# Side-chain changes in an antibody Fv against a Photorhabdus carrier domain-containing protein

The starting design was an antibody Fv that sat against a mostly helical surface of a carrier domain-containing protein from Photorhabdus.

Target sequence: MKDNGYKSYKYNLGIKGQYMELEQKVLSIVNKIARKNVELGDELLKKNLIDSITTVDLILELQEEFDCYIPATDAESILETPKSIINYLNNLK

Starting design: VH: QVQLVQSGAEVKKPGSSVKVSCKASGGTYFSSNVHWVRQAPGQGLEWIGRINENSGYTNYNQKFKGRATITADKSTSTAYMELSSLRSEDTAVYYCARRYLSGEFTTAYWGQGTLVTVSS VL: QIQLTQSPSSLSASVGDRVTITCSASSSIGRAYWYQQKPGKAPKAWIYYTSNLESGVPSRFSGSGSGTDYTLTISSLQPEDFATYYCQQVLEYPRTFGGGTKVEIK

This is the structural model for those sequences.
Amino acid sequence: MKDNGYKSYKYNLGIKGQYMELEQKVLSIVNKIARKNVELGDELLKKNLIDSITTVDLILELQEEFDCYIPATDAESILETPKSIINYLNNLK
Amino acid sequence: QVQLVQSGAEVKKPGSSVKVSCKASGGTYFSSNVHWVRQAPGQGLEWIGRINENSGYTNYNQKFKGRATITADKSTSTAYMELSSLRSEDTAVYYCARRYLSGEFTTAYWGQGTLVTVSS
Amino acid sequence: QIQLTQSPSSLSASVGDRVTITCSASSSIGRAYWYQQKPGKAPKAWIYYTSNLESGVPSRFSGSGSGTDYTLTISSLQPEDFATYYCQQVLEYPRTFGGGTKVEIK
Repeated sequence: MKDNGYKSYKYNLGIKGQYMELEQKVLSIVNKIARKNVELGDELLKKNLIDSITTVDLILELQEEFDCYIPATDAESILETPKSIINYLNNLK
Repeated sequence: QVQLVQSGAEVKKPGSSVKVSCKASGGTYFSSNVHWVRQAPGQGLEWIGRINENSGYTNYNQKFKGRATITADKSTSTAYMELSSLRSEDTAVYYCARRYLSGEFTTAYWGQGTLVTVSS
Repeated sequence: QIQLTQSPSSLSASVGDRVTITCSASSSIGRAYWYQQKPGKAPKAWIYYTSNLESGVPSRFSGSGSGTDYTLTISSLQPEDFATYYCQQVLEYPRTFGGGTKVEIK
């Protein structure tokens, strides 16, 4: 079975606690941008949950919360779903 | 009860330092970012800086860079703002602010404020 | 840094009046945030992302705008709305606030 990075959540809390904190923060941010509750597998642009304008807002919110960088050239793949966002953040160290 | 609780009012002499604390309690979904804002008597809001308690990264308003130091202790859910070389114009109410991340919409919380009076 | 100019700095209005407060930025900010502050109290988050009311904010409040120009409107002023309102940009650091608009009862 291929590890897609979802299970490599890096916080020093128990695995369940670390996963819930990262997932909850990402979902809360995406829900705020989309103005509706989304699921981890929802394709954000494809389902019109975000658009080109709100994608900028989503990038800015994620960068502030996690003090990370989201390159514009990779934004489409990183922001594909809440799950892909979580995988990206989990792999940054 | 979800809240931010700040340390009590202080009276300081010019040239001294003050360190204000801000403890998050009653919830587990606060944003990692803690912001500090002050308000001089009868004046507007002035952003001092922020810290991300997970990353340790800070940003300061250039007006306070060199005098303000923002730190955090994630284990106690407490952030601190220290302002050195105090002057009378630093007399203000100092606030901490954090967003609260739930499973719905976010709500921003502000501490109750800490009055710092600088007088000779 | 991005400067925010609020207008008017103060206003006096009667209960039931329509009140409009403006916030003008020195460069595009994309979105505005609004806070309500009553005397002796900490500010409260009021409107986020230009037009979204925070939980518990009455529906008589609305926000709009884009680019550099934003407004907060109270459709029918109530006694509990007397406060100072601040706009904020969160596009960049340093965060900056407008100078505030004090709303008083006539």

All structures and effects were derived from computational predictions, and none was measured. Numbering is sequential along each chain; binder residues are marked VH or VL, and unmarked residues belong to the target.

Four arginines formed salt bridges along an acidic stretch of the target: VL R31 with D57, VH R99 with E61, VL R95 with E64 and VH R50 with D67. VH S31 and VH S32 hydrogen-bonded to E65, while VH N52 linked the E65 backbone to D67. Nearby, VL Y48, VL Y49 and VL N52 lay against K32, I33 and R35, respectively.

## 1. VH 52 and VL 49

Following N to K at VH position 52 and Y to Q at VL position 49, the binder was predicted to bind more weakly than the starting design, which remained the current lead. VH K52 replaced a hydrogen bond to D67 with a salt bridge. VL Q49 rested on D57, giving up the tyrosine's contacts with I33 and E61. Hydrogen bonds from VH S32 to K25 and E65, and from VH H35 to E64, also disappeared, perhaps outweighing the new charge pair.

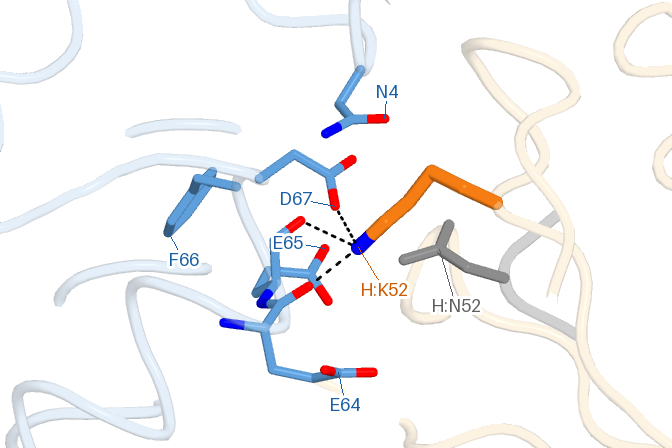
N to K at VH position 52 near E64, E65 and D67, with the old side chain gray, the new one orange and target residues blue. Each close-up shows one of several predicted models, with close polar atoms joined by dashes; a bond that most other predictions lack is treated as absent in the text.

## 2. VH 31, 32, 57 and 102

The VH changes S to R at positions 31 and 32, Y to R at position 57 and S to F at position 102 sharply reduced predicted affinity and were dropped. Both CDR-H1 serines had hydrogen-bonded to E65, the tyrosine had covered D67, and VH S102 had grazed S28. The variant could not be placed reliably on the target. Four large side chains may have crowded the site, despite the arginines' complementary charge.

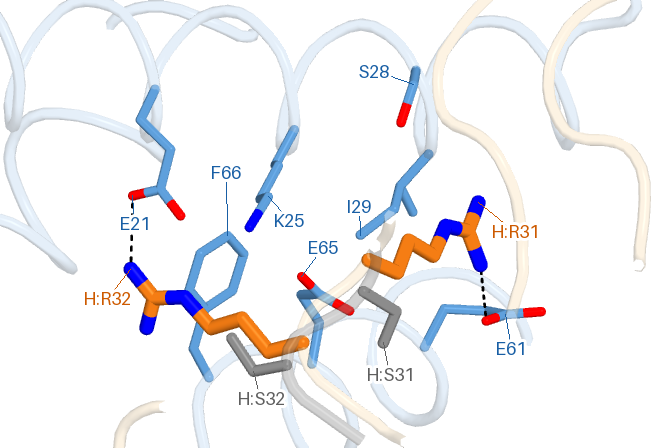
S to R at VH positions 31 and 32, with K25, E61 and E65.

## 3. VH 32 and VL 31

S to A at VH position 32 and R to I at VL position 31 were flagged for a predicted loss of affinity and set aside. VH A32 kept the backbone hydrogen bond to E65 but lacked the hydroxyl that had bonded to K25 and E65. VL I31 only brushed D57, where arginine had made a salt bridge. Either polar loss could have been responsible.

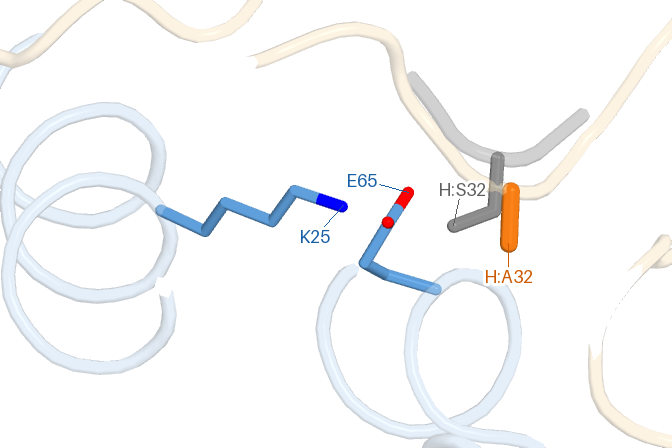
S to A at VH position 32, with K25 and E65.

## 4. VH 31

In the variant with S to T at VH position 31, computed affinity decreased relative to the current lead, so serine stayed. Threonine retained a hydroxyl, yet the hydrogen bond to E65 faded to a marginal contact and the Fv shifted. The added methyl group probably kept the hydroxyl from adopting the same geometry.

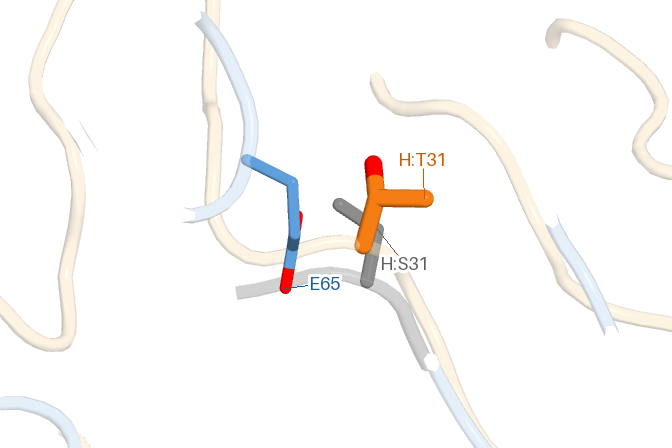
S to T at VH position 31, beside E65.

## 5. VH 99

With R to K at VH position 99, the binder was expected to bind more tightly, and this variant became the current lead. Both residues formed a salt bridge from CDR-H3 to E61, so the contacts did not explain the gain. Lysine's smaller charged group may have fitted more easily near the target's positively charged K32.

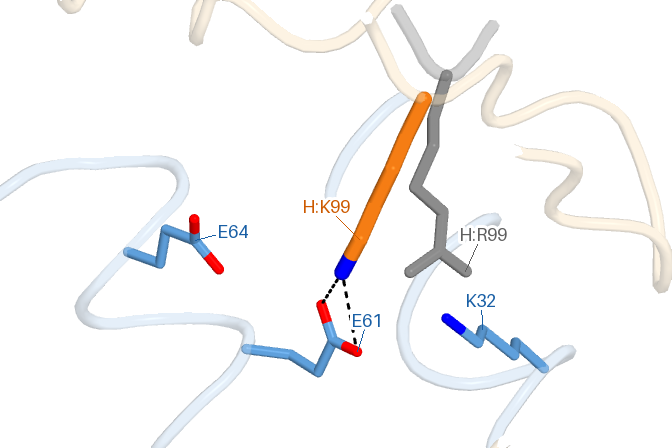
R to K at VH position 99, with K32, E61 and E64.

## 6. VH 99 and VL 95

The variant combining K to R at VH position 99 with R to L at VL position 95 was predicted to bind less tightly than the current lead and was discarded. VH R99 still paired with E61 but brought its charge close to K32. VL L95 lost the salt bridge to E64 and found no lasting replacement. The reversion undid the preceding gain, so the leucine's own cost was uncertain.

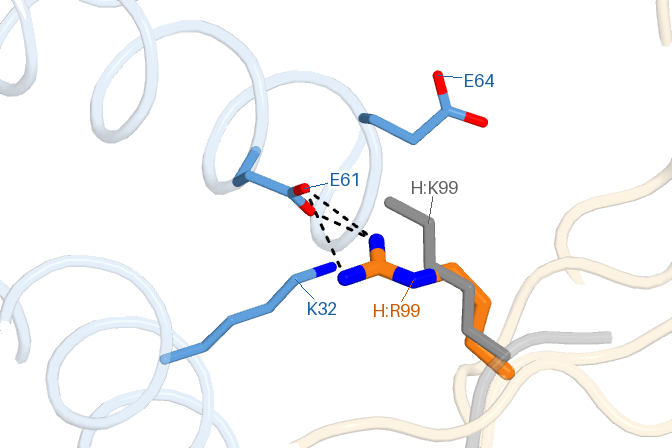
K to R at VH position 99, with K32, E61 and E64.

## 7. VH 52 and VL 91

Following N to W at VH position 52 and L to F at VL position 91, modelled binding was much weaker, and neither change was kept. Tryptophan still bonded to the E65 backbone and lay against F66 and D67, but the hydrogen bond to D67 was gone. The Fv moved, and VH S55 and VH Y57 also lost their D67 contacts, suggesting that the ring disrupted this polar cluster. VL F91 lost leucine's faint contact with L60.

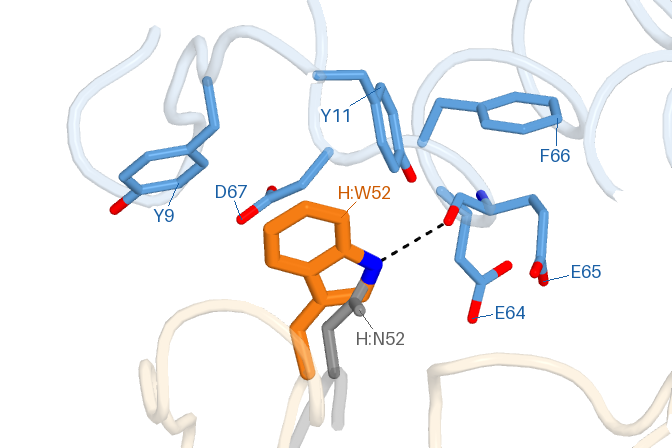
N to W at VH position 52, with E65, F66 and D67.

## 8. VH 57

The change from Y to H at VH position 57 was roughly neutral for predicted affinity, and tyrosine was retained. Histidine lay against D67 as tyrosine had and added a hydrogen bond. Either ring apparently served, and the extra bond may merely have replaced one to water.

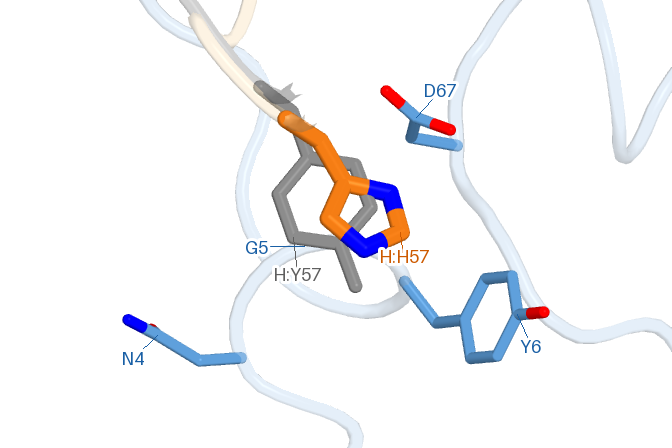
Y to H at VH position 57, with Y6 and D67.

## 9. VL 31 and 93

R to D at VL position 31 and Y to N at VL position 93 were flagged for a large predicted loss of affinity and rejected. No dependable binding arrangement emerged. In the current lead, VL R31 paired with D57, whereas VL Y93 only skimmed E64. Repulsion between the new aspartate and D57 was a plausible cause, although the changes were not tested separately.

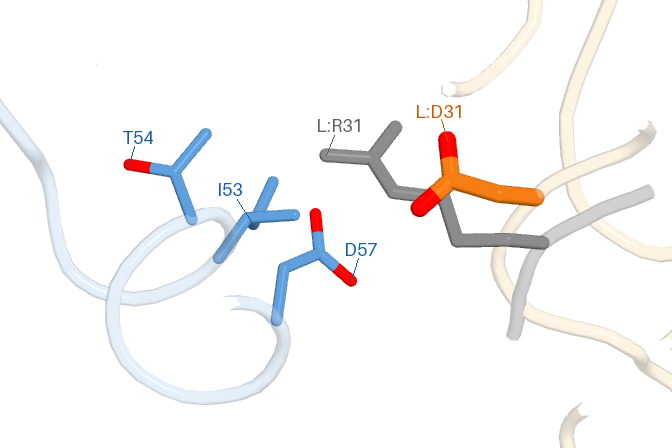
R to D at VL position 31, with I53, T54 and D57.

## 10. VH 32 and 103

For the variant with S to K at VH position 32 and G to N at VH position 103, computed affinity fell, leaving the current lead in place. Lysine gave up serine's hydrogen bonds to K25 and E65 and put a positive charge beside K25. In the shifted complex, VH N103 bonded to Q24 and, through the backbone, to N31. These additions apparently did not compensate.

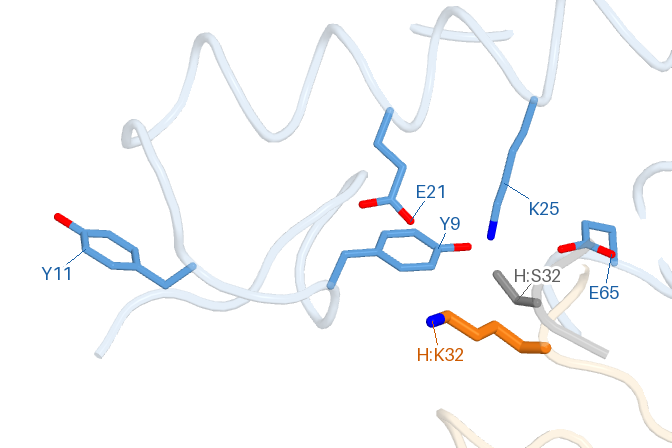
S to K at VH position 32, with E21, K25 and E65.

## 11. VH 33, 57, 99 and 101

With the VH changes N to S at position 33, Y to H at position 57, K to R at position 99 and L to I at position 101, the binder was expected to bind about as before. The current lead stood.

VH S33 hydrogen-bonded to E64 in place of asparagine's bond to its backbone, and VH H57 stayed against D67. VH I101 traded a backbone bond to S28 for packing against K25, S28 and I29. Meanwhile, VH R99 again approached K32, the Fv shifted, and VL packing against K32 and E61 was lost. Gains and losses may have cancelled.

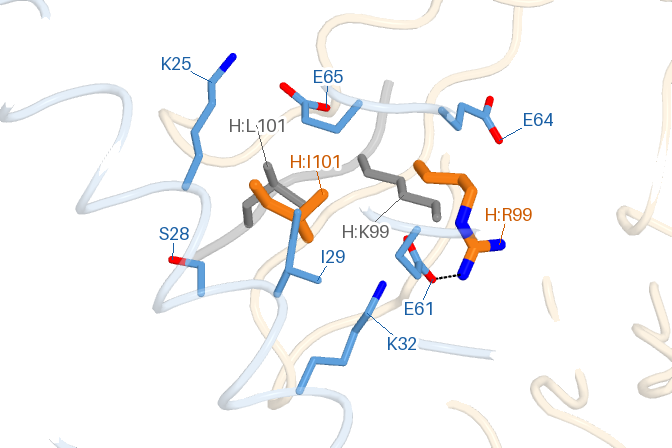
L to I at VH position 101 and K to R at VH position 99, with K25, S28, I29, K32 and E61.

## 12. VH 28 and 108

The variant carrying T to Y at VH position 28 and A to L at VH position 108 was predicted to bind more tightly than the current lead and replaced it. Tyrosine reached G14, whereas threonine had made no stable contact. The Fv repositioned, bringing VH Y29 against Q18 and letting VH E53 hydrogen-bond to Y19. This wider footprint may have supplied the gain. Neither residue at VH position 108 engaged the target consistently, but an indirect contribution remained possible.

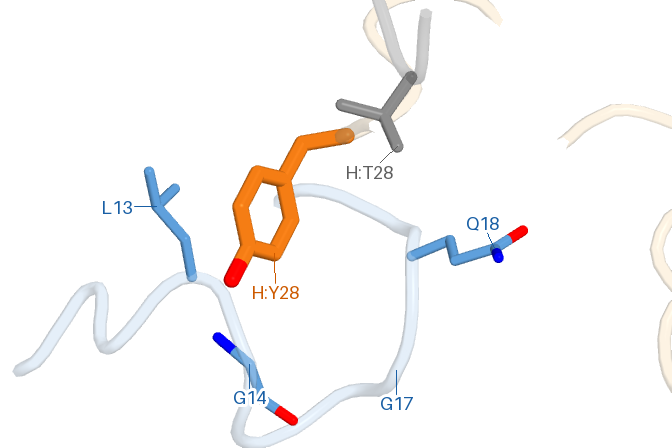
T to Y at VH position 28, with L13, G14 and Q18.

## 13. VH 28, 29 and 50 and VL 52

Following Y to N at VH position 28, Y to R at VH position 29, R to L at VH position 50 and N to S at VL position 52, predicted binding weakened. None was carried forward.

The two tyrosines' contacts with G14, Q18 and Y19 vanished, and VH R29 settled against Q24 instead. VH L50 could not preserve the salt bridge to D67, and VH N52 also let go of that residue. VL S52 kept the hydrogen bond to R35 but not the packing. Losses at D67 and along CDR-H1 could both have contributed.

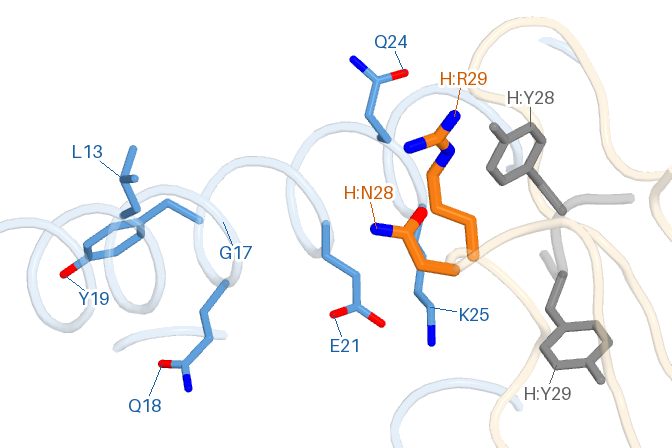
Y to N at VH position 28 and Y to R at VH position 29, with Q18, Y19 and Q24.

## 14. VH 52

The change from N to I at VH position 52 greatly reduced predicted affinity and was abandoned. The Fv no longer had a well-defined placement. Asparagine had hydrogen-bonded to both the E65 backbone and D67, which a branched hydrocarbon side chain cannot do. This double role appeared important, consistent with the lysine and tryptophan variants, which had also altered the bonding to D67.

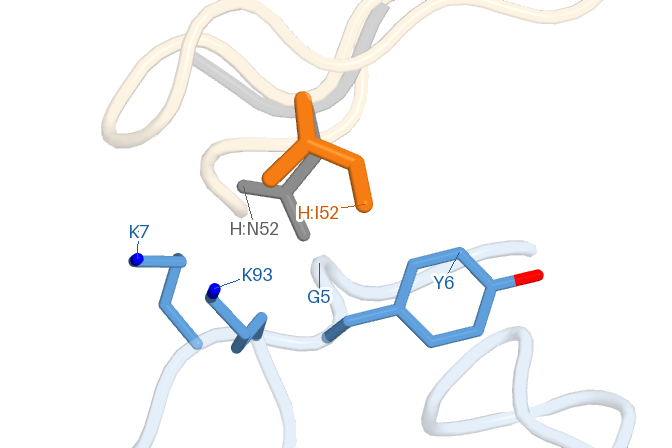
N to I at VH position 52, with the previous binder superimposed on the new pose, alongside G5, Y6, K7 and K93.

## 15. VH 27 and 30 and VL 49 and 52

G to R at VH position 27, F to R at VH position 30, Y to I at VL position 49 and N to F at VL position 52 were together flagged for a predicted gain in affinity. This variant became the current lead.

VL I49 retained only D57 among the tyrosine's partners, losing I33 and E61 as glutamine had in variant 1. VL F52 gave up a hydrogen bond to R35 but lay against both R35 and T54. VH R27, like glycine before it, had no persistent contact, and VH R30 grazed K25 where phenylalanine had grazed M20. As the Fv shifted, VH Y29 moved from Q18 to K25 and S28, VH E53 left Y19, and VL R31 gained a hydrogen bond to the I53 backbone. Better seating on the helices may have helped, but no single change could be credited.

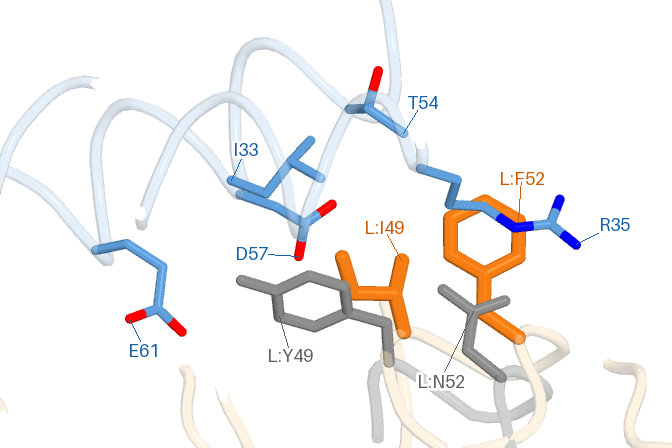
Y to I at VL position 49 and N to F at VL position 52, with I33, R35, T54, D57 and E61.

## The final design and the target's preferences

Variant 15 was the best design, with a confidently modelled interface and much stronger predicted binding than the start. It carried VH K99 from variant 5, VH Y28 and VH L108 from variant 12, and its own VH R27, VH R30, VL I49 and VL F52.

Final design: VH: QVQLVQSGAEVKKPGSSVKVSCKASGRYYRSSNVHWVRQAPGQGLEWIGRINENSGYTNYNQKFKGRATITADKSTSTAYMELSSLRSEDTAVYYCARKYLSGEFTTLYWGQGTLVTVSS VL: QIQLTQSPSSLSASVGDRVTITCSASSSIGRAYWYQQKPGKAPKAWIYITSFLESGVPSRFSGSGSGTDYTLTISSLQPEDFATYYCQQVLEYPRTFGGGTKVEIK

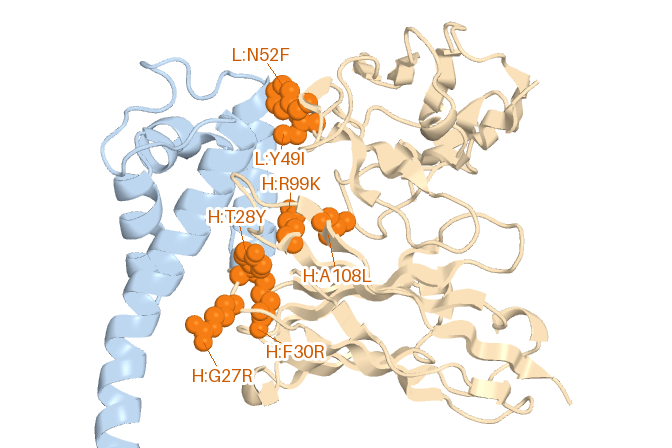
The final complex, with the target pale blue, the binder pale orange and side chains that differ from the start as orange spheres.

The predictions favored a positive partner for each of four target acids: VL R31 for D57, VH K99 for E61, VL R95 for E64 and VH R50 for D67. Around E65 and D67, they favored the compact hydrogen-bonding residues VH S31, VH S32 and VH N52, with tyrosine or histidine at VH position 57. Single changes directly supported VH S31, VH N52 and lysine over arginine at VH position 99; support for VH S32 and the three arginines came only from combined changes.

Aromatic residues completed the final interface, with VH Y29 against Q24, K25 and S28, and VH F105, VL Y48 and VL F52 around K32 and R35. The predictions thus allowed rings on the surfaces flanking the acidic stretch. They disfavored enlarging the two CDR-H1 serines, replacing VH N52 with a hydrophobic residue, and variants that removed or reversed any of the four positive charges.